Student: The target is a UPF0033 domain-containing protein from Syntrophobacteraceae: MQADKKLDLCGVLAPYCLLMCKSELAYMEPEAILEVHLRDPQTIEDLLTILDRSGETVLAQLQGEDHTCLWILKGKSKRPHAAASPGM

The starting nanobody is: QVQLVESGGGLVQAGGSLRLSCAASGSISSDYDAGWYRQAPGKQRELVATIFTNGSTNYADSVKGRFTISRDNAKNTVYLQMNSLKPEDTAVYYCRHTRVVDGELTLYWGQGTQVTVSS

Structure prediction before any mutation:
């Protein structure tokens, strides 16, 4: 399956990366997937901490040669649409 | 195709321990991320722990210090060691694998295993 939106933050300073990622997720539909491209390792760690507290889930992390890709699931979905997930 | 089978659930008294296993059937490389999720009756499914391909881990605040996720790539198996169990840990626990190939996500879900913690 494909991400619903892509956000390239590789050229963005660390404080703005978190804000832009949270802003993008805020306007996405529940259970939508955001693909984020990042270079800063500290931002990745901060995102994992913040997203867990807000109910979003990092589904995958792929480390490339010069940056990392994250796939983030927007939370707060009702269970009926979770029926599109295997095993539910 | 790949199928995930959880095992190790059951009934345990508060303060006890359980070890969940999630075995992948079929031919799969070790280039997947994995996680454990749980869903209690009347609640939304929540993340418990994630282990990434590079070995790094992440835990929900409610389980930090009590639960440990690990993996054995030779057996294509992911584990969740649950210590100091509490009644609020009662839930169906699901394992998920995620692979990314050429920018495409593939998600595999287990059927779930019940964990019941009695007071």

All structures and binding outcomes here are computed predictions, not experimental measurements.

The first mutant is T98V/G103R/E104R/L105Y, numbered sequentially along the chain. In CDR3, Thr98 hydrogen-bonds to the target's Leu59 backbone, Gly103 grazes its Gln2 and Trp71, Glu104 hydrogen-bonds to its Gln2, and Leu105 meets its Met1 and Trp71. Do we lose predicted affinity?

Tutor: Yes, it falls, and no reliable binding arrangement emerges to show which substitution is responsible.

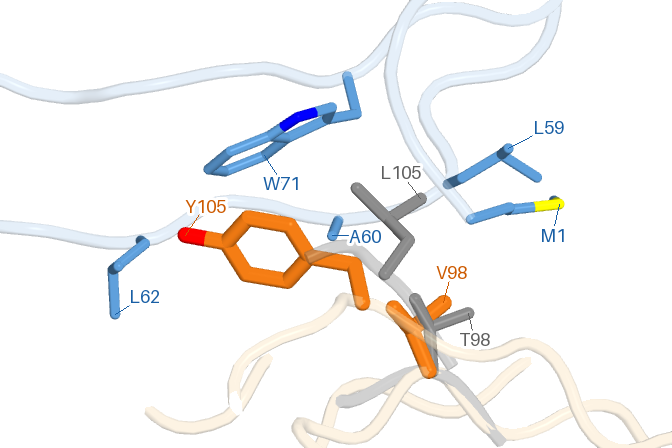
L105Y and T98V are overlaid on the earlier pose near target Leu59 and Trp71, with old side chains gray, new ones orange and target residues blue. These views use one predicted model apiece and draw its polar contacts as dashes; the text goes by what most predictions agree on, which may be fewer bonds.

Student: Phe52 in CDR2 rests against target Leu48, Val58 and Gln61. Is the F52S mutant predicted to bind more strongly?

Tutor: No, it appears to bind more weakly, and its placement is uncertain. Serine is probably too small and polar to cover that largely hydrophobic patch.

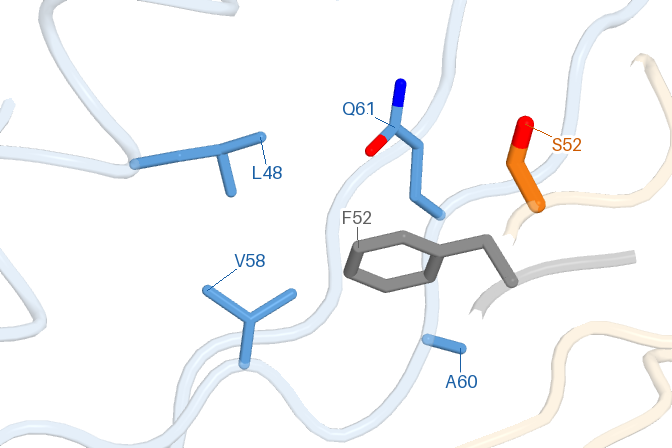
F52S is shown with target Leu48, Val58, Ala60 and Gln61.

Student: Binder Tyr59 grazes target Asp52, and Thr98 lies against target Leu59 and Ala60. With Y59R/T98Y, should we expect improvement?

Tutor: No, expect a decline. The complex is poorly defined. Tyrosine may be too bulky at 98, though either substitution could be responsible.

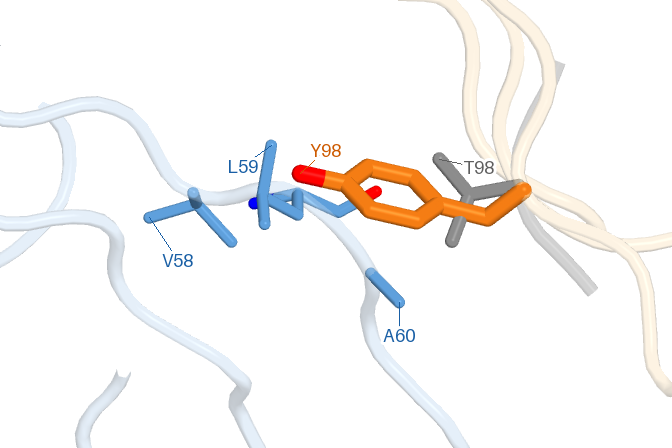
T98Y is overlaid on the earlier pose beside target Val58, Leu59 and Ala60.

Student: Asn54 in CDR2 just reaches target Gln61 and Gln63. Should I expect N54T to boost binding?

Tutor: No, expect no change. Threonine settles against target Gln63, apparently adding little, so we keep the starting design.

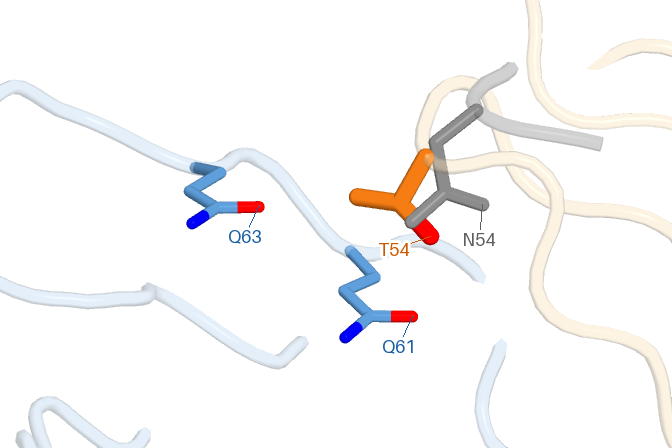
N54T is shown with target Gln61 and Gln63.

Student: Asp33 in CDR1 touches target Ala60 and hydrogen-bonds to the Gln61 backbone, while Asn58 in CDR2 skims target Leu48 and Asp52. Is the binder worse after D33N/N58R?

Tutor: No, it is predicted to bind better and becomes the best design so far. Asn33 keeps the same contacts. Arg58 forms salt bridges with Glu45 and Asp52 on the target's helix, hydrogen-bonds to its Thr49 and leans on its Leu48, which binder Phe52 no longer contacts. A positive charge facing this acidic surface plausibly explains the gain, although the two substitutions are not separated.

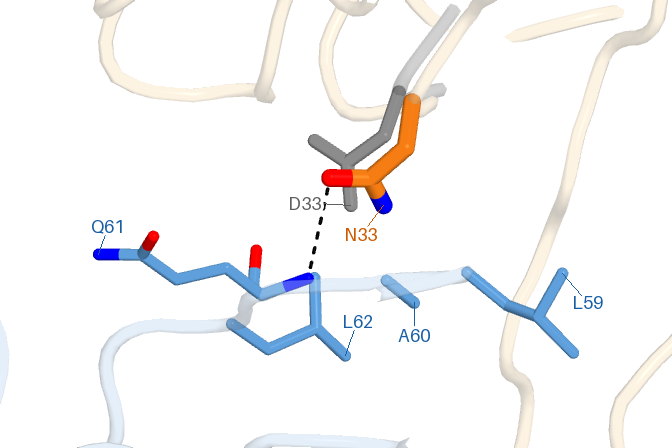
D33N is shown with target Ala60 and Gln61.

Student: Arg96 in CDR3 lies against target Leu59. Suppose R96S were present. Would this be a poorer binder?

Tutor: Yes, a poorer one in the prediction. Serine makes no lasting target contact. Arginine may help through its reach or by supporting the loop.

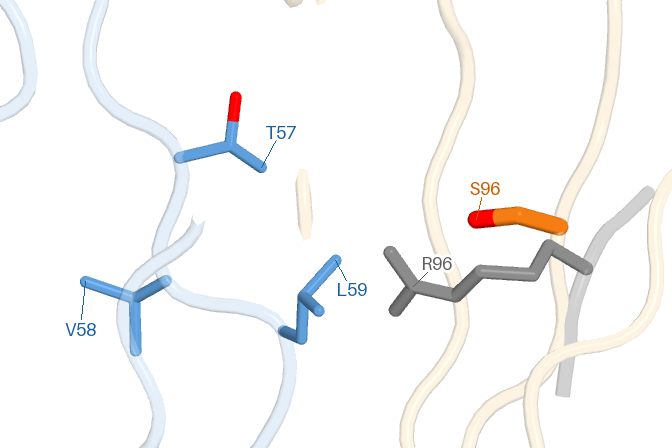
R96S is shown with target Thr57, Val58 and Leu59.

Student: Binder Thr98 touches target Leu59 and hydrogen-bonds to its backbone. If we make T98V alone, do we lose affinity?

Tutor: No, we gain predicted affinity, and Val98 is carried forward. It gives up the hydrogen bond but stays against target Leu59, while binder Arg96 eases away. A nonpolar side chain of threonine's size probably suits that leucine better. So a substitution from an unsuccessful combination can still help in another setting.

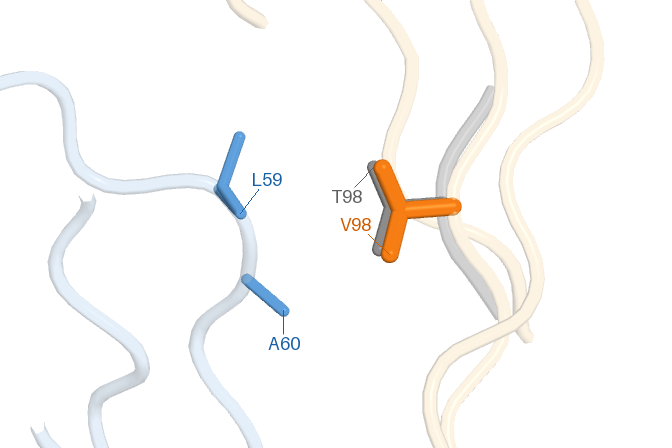
T98V is shown with target Leu59 and Ala60.

Student: Binder Phe52 now covers target Val58, Ala60 and Gln61, and Gly103 brushes the target's N-terminus and Trp71. Is F52Y/G103D predicted to bind more strongly?

Tutor: No, it appears weaker. Tyr52 retains only target Val58, and Asp103 sits near target Glu35. Both poorer packing and charge repulsion may contribute.

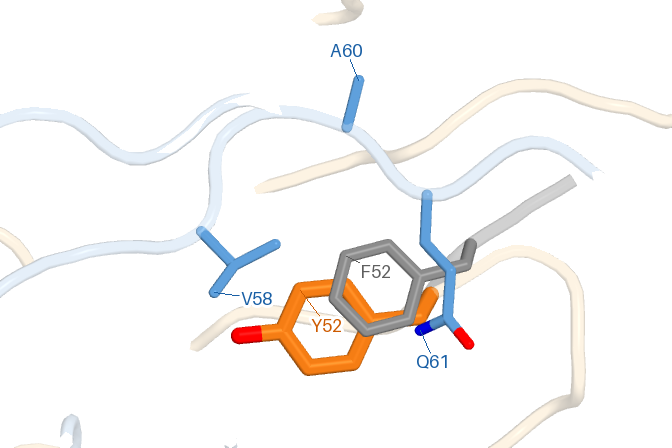
F52Y is shown with target Val58, Ala60 and Gln61.

Student: Asn54 and Ser56 in CDR2 each lightly touch target Gln61. If we introduce N54T/S56T, should the binder improve?

Tutor: Yes, improvement is expected, and both are kept. Thr54 rests on target Gln61, while Thr56 skims that residue and target Leu48. N54T alone is neutral in the starting design, so the gain may come from Thr56, the pairing or the changed background.

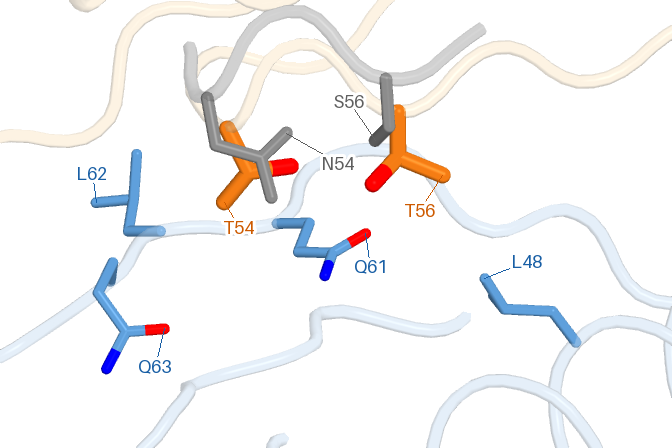
N54T/S56T is shown with target Leu48, Gln61 and Gln63.

Student: Glu104 in CDR3 sits against target Gln2. Should I expect E104P to boost binding?

Tutor: No, expect a large decline, with no dependable placement on the target. Proline restricts the backbone and may distort the loop where neighboring Leu105 hydrogen-bonds to target Met1.

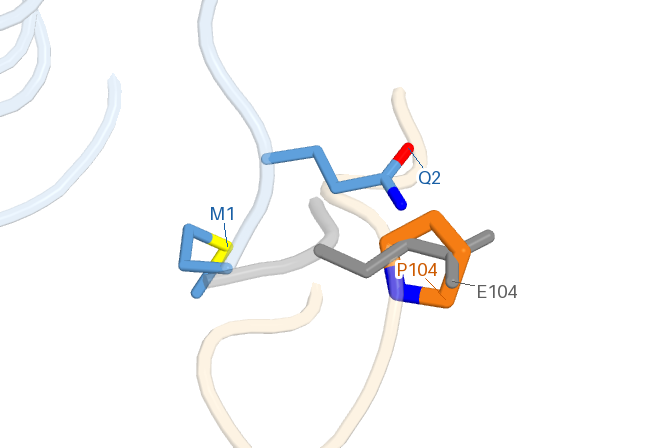
E104P is shown with target Met1 and Gln2.

Student: At that same contact with target Gln2, is E104R worse than the best design so far?

Tutor: No, predicted binding is about the same, so Glu104 stays. Arginine also lies against target Gln2, suggesting that charge matters less here than backbone shape.

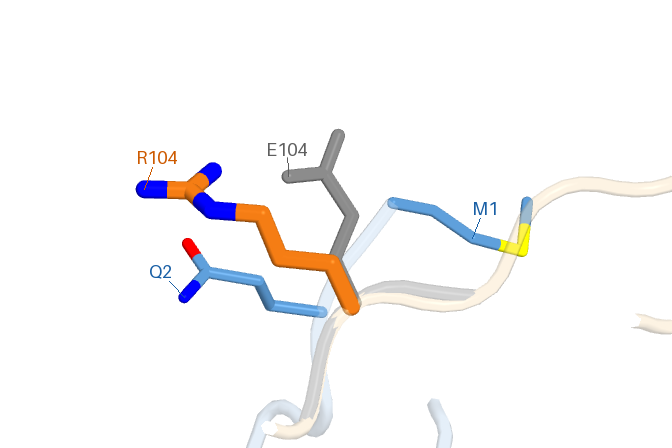
E104R is shown with target Met1 and Gln2.

Student: Binder Arg58 bridges target Glu45 and Asp52, Arg96 and Gly103 make only glancing contacts, and Asp31 makes no steady one. Would D31S/R58K/R96L/G103S give a poorer binder?

Tutor: Yes, a far poorer one is predicted. Lys58 touches target Leu48 and Asp52 and hydrogen-bonds to the Leu48 backbone, but both salt bridges disappear. The other positions remain peripheral. Lysine may be unable to replace arginine's broad, forked tip, though four simultaneous substitutions leave that uncertain.

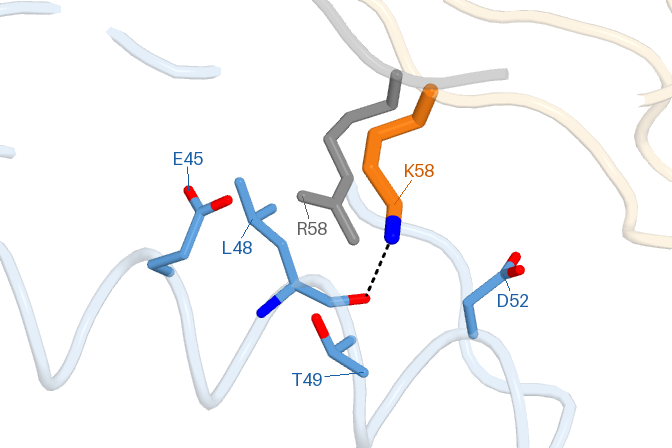
R58K is shown with target Glu45, Leu48, Thr49 and Asp52.

Student: Binder Asn33 meets target Ala60 and the Gln61 backbone, while Gly103 skims the target's N-terminus. If we make N33K/G103A, do we lose affinity?

Tutor: Yes, predicted affinity falls sharply, and the binding arrangement is unresolved. Lysine may be too long to fit against the strand, or the loop may need glycine's flexibility.

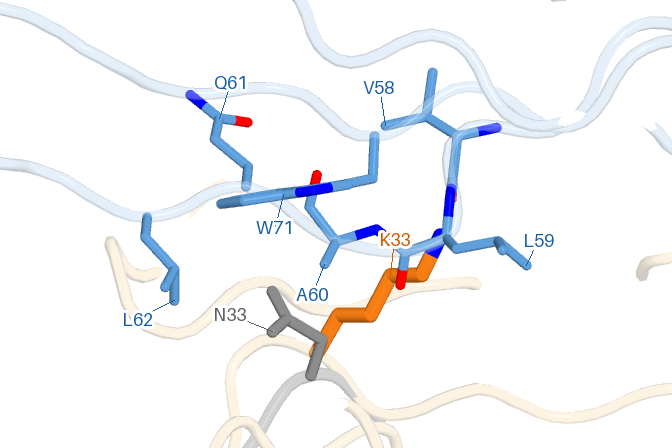
N33K is overlaid on the earlier pose near target Ala60 and Gln61.

Student: Binder Phe52 and Thr54 both contact target Gln61, with the ring also covering target Val58 and Ala60. Is F52Y/T54D predicted to bind more strongly?

Tutor: No, it appears much weaker. Asp54 hydrogen-bonds to target Gln61, but Tyr52 loses target Ala60. Pulling a hydroxyl and a charge partly out of water may cost more than that bond returns.

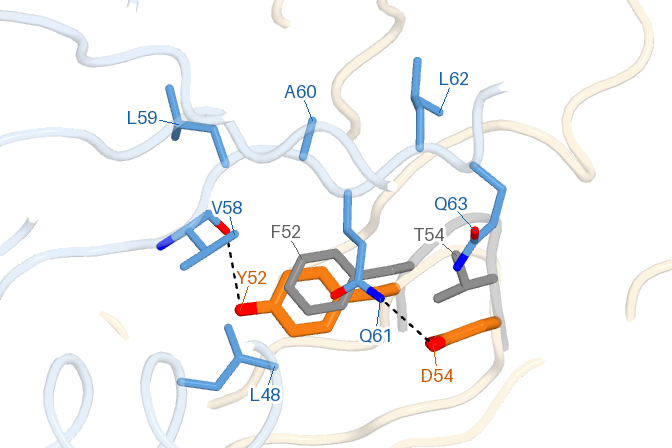
F52Y/T54D is shown with target Val58, Ala60 and Gln61.

Student: F52L/L107N replaces that same ring and the CDR3 leucine lying against target Met1. Should we expect improvement?

Tutor: No, expect a steep decline. Leu52 keeps only target Val58, and Asn107 still meets target Met1, now with a polar group. Reduced hydrophobic coverage probably outweighs the extra packing that binder Asn33 and Arg58 gain.

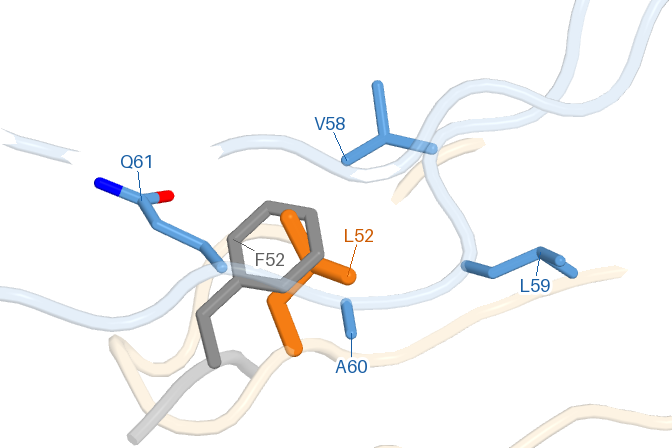
F52L is shown with target Val58, Ala60 and Gln61.

Student: Binder Thr53 hydrogen-bonds to the target's Gln61 backbone and touches its Leu62. Binder Leu105 pairs backbones with target Met1 and contacts its Leu59 and Trp71. Should I expect T53A/L105F to boost binding?

Tutor: No, expect a decline. Phe105 keeps those contacts and adds packing with target Met1, Gln2 and Ile33, but Ala53 hardly reaches its former partners. The loss at 53 may dominate, or the larger ring may fit awkwardly.

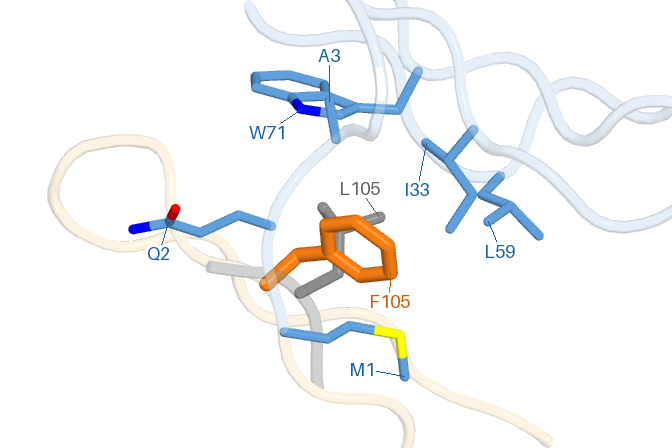
L105F is shown with target Met1, Ile33, Leu59 and Trp71.

Student: T53V/T57I/D102G/E104R changes that same Thr53, plus Glu104 beside target Gln2. Binder Thr57 and Asp102 have no lasting target contact. Is this worse than the best design so far?

Tutor: No, it is predicted to bind better, and all four are kept. Val53 loses the hydrogen bond but still rests on target Leu62, Arg104 meets target Gln2, and Ile57 and Gly102 remain unengaged. Valine may suit that leucine, but the contacts do not clearly explain the gain.

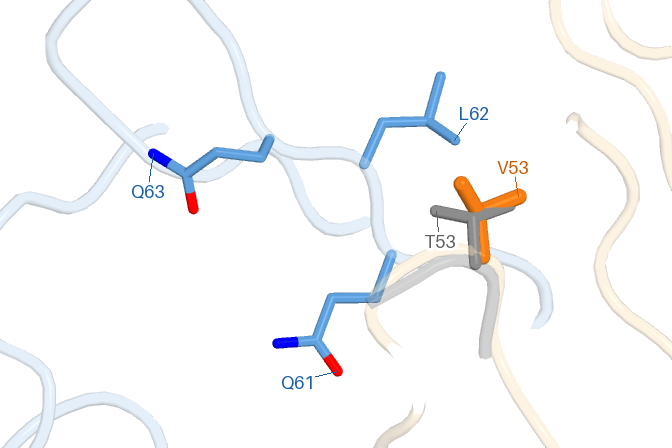
T53V is shown with target Gln61, Leu62 and Gln63.

Student: Ile28 in CDR1 has no stable contact with the target. Suppose I28P were present. Would binding be poorer?

Tutor: No, it is predicted to be about as good, probably because proline also stays off the interface. Ile28 is retained.

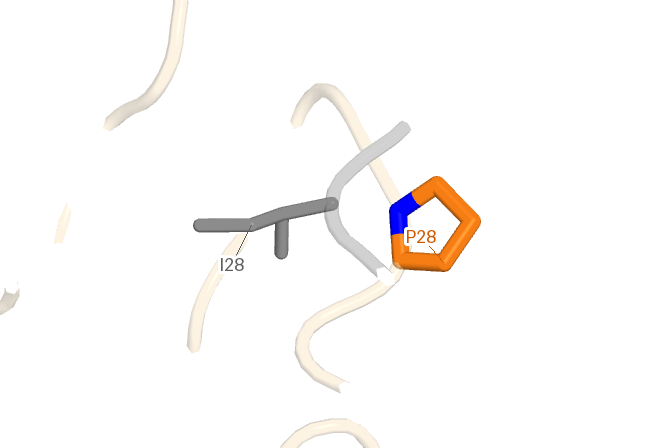
I28P is shown with no target residue close enough to draw.

Student: Which design is best overall, and what does this target want?

Tutor: The best carries D33N/T53V/N54T/S56T/T57I/N58R/T98V/D102G/E104R. It is predicted to bind far better than the start, with moderate confidence in its interface. Its sequence is: QVQLVESGGGLVQAGGSLRLSCAASGSISSDYNAGWYRQAPGKQRELVATIFVTGTIRYADSVKGRFTISRDNAKNTVYLQMNSLKPEDTAVYYCRHVRVVGGRLTLYWGQGTQVTVSS

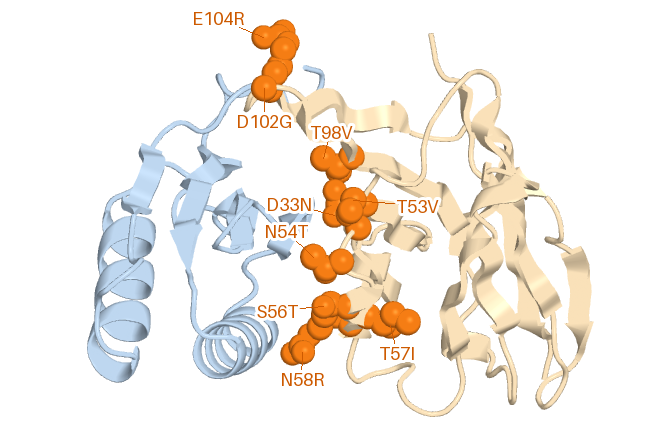
The final complex shows the target in pale blue and the binder in pale orange, with side chains changed from the start as orange spheres.

Tutor: The predictions favor close, mostly nonpolar packing along the target's strand from Val58 to Gln63. On the binder, that means phenylalanine at 52, valines at 53 and 98, and threonine at 54 together with Thr56, while Asn33 hydrogen-bonds to the strand's backbone. They also favor arginine at 58, facing the target's Glu45 and Asp52. In CDR3, hydrophobic Val100, Leu105 and Leu107 together cover target Met1, Leu59, Leu62 and Trp71, and position 104 accepts either charge.

They disfavor serine at binder positions 52 or 96 and proline at 104. With less certainty, since these appear only in combinations, they also argue against tyrosine or leucine at 52, lysine at 33 or 58, aspartate at 54, aromatic rings at 98 or 105, and replacing Gly103.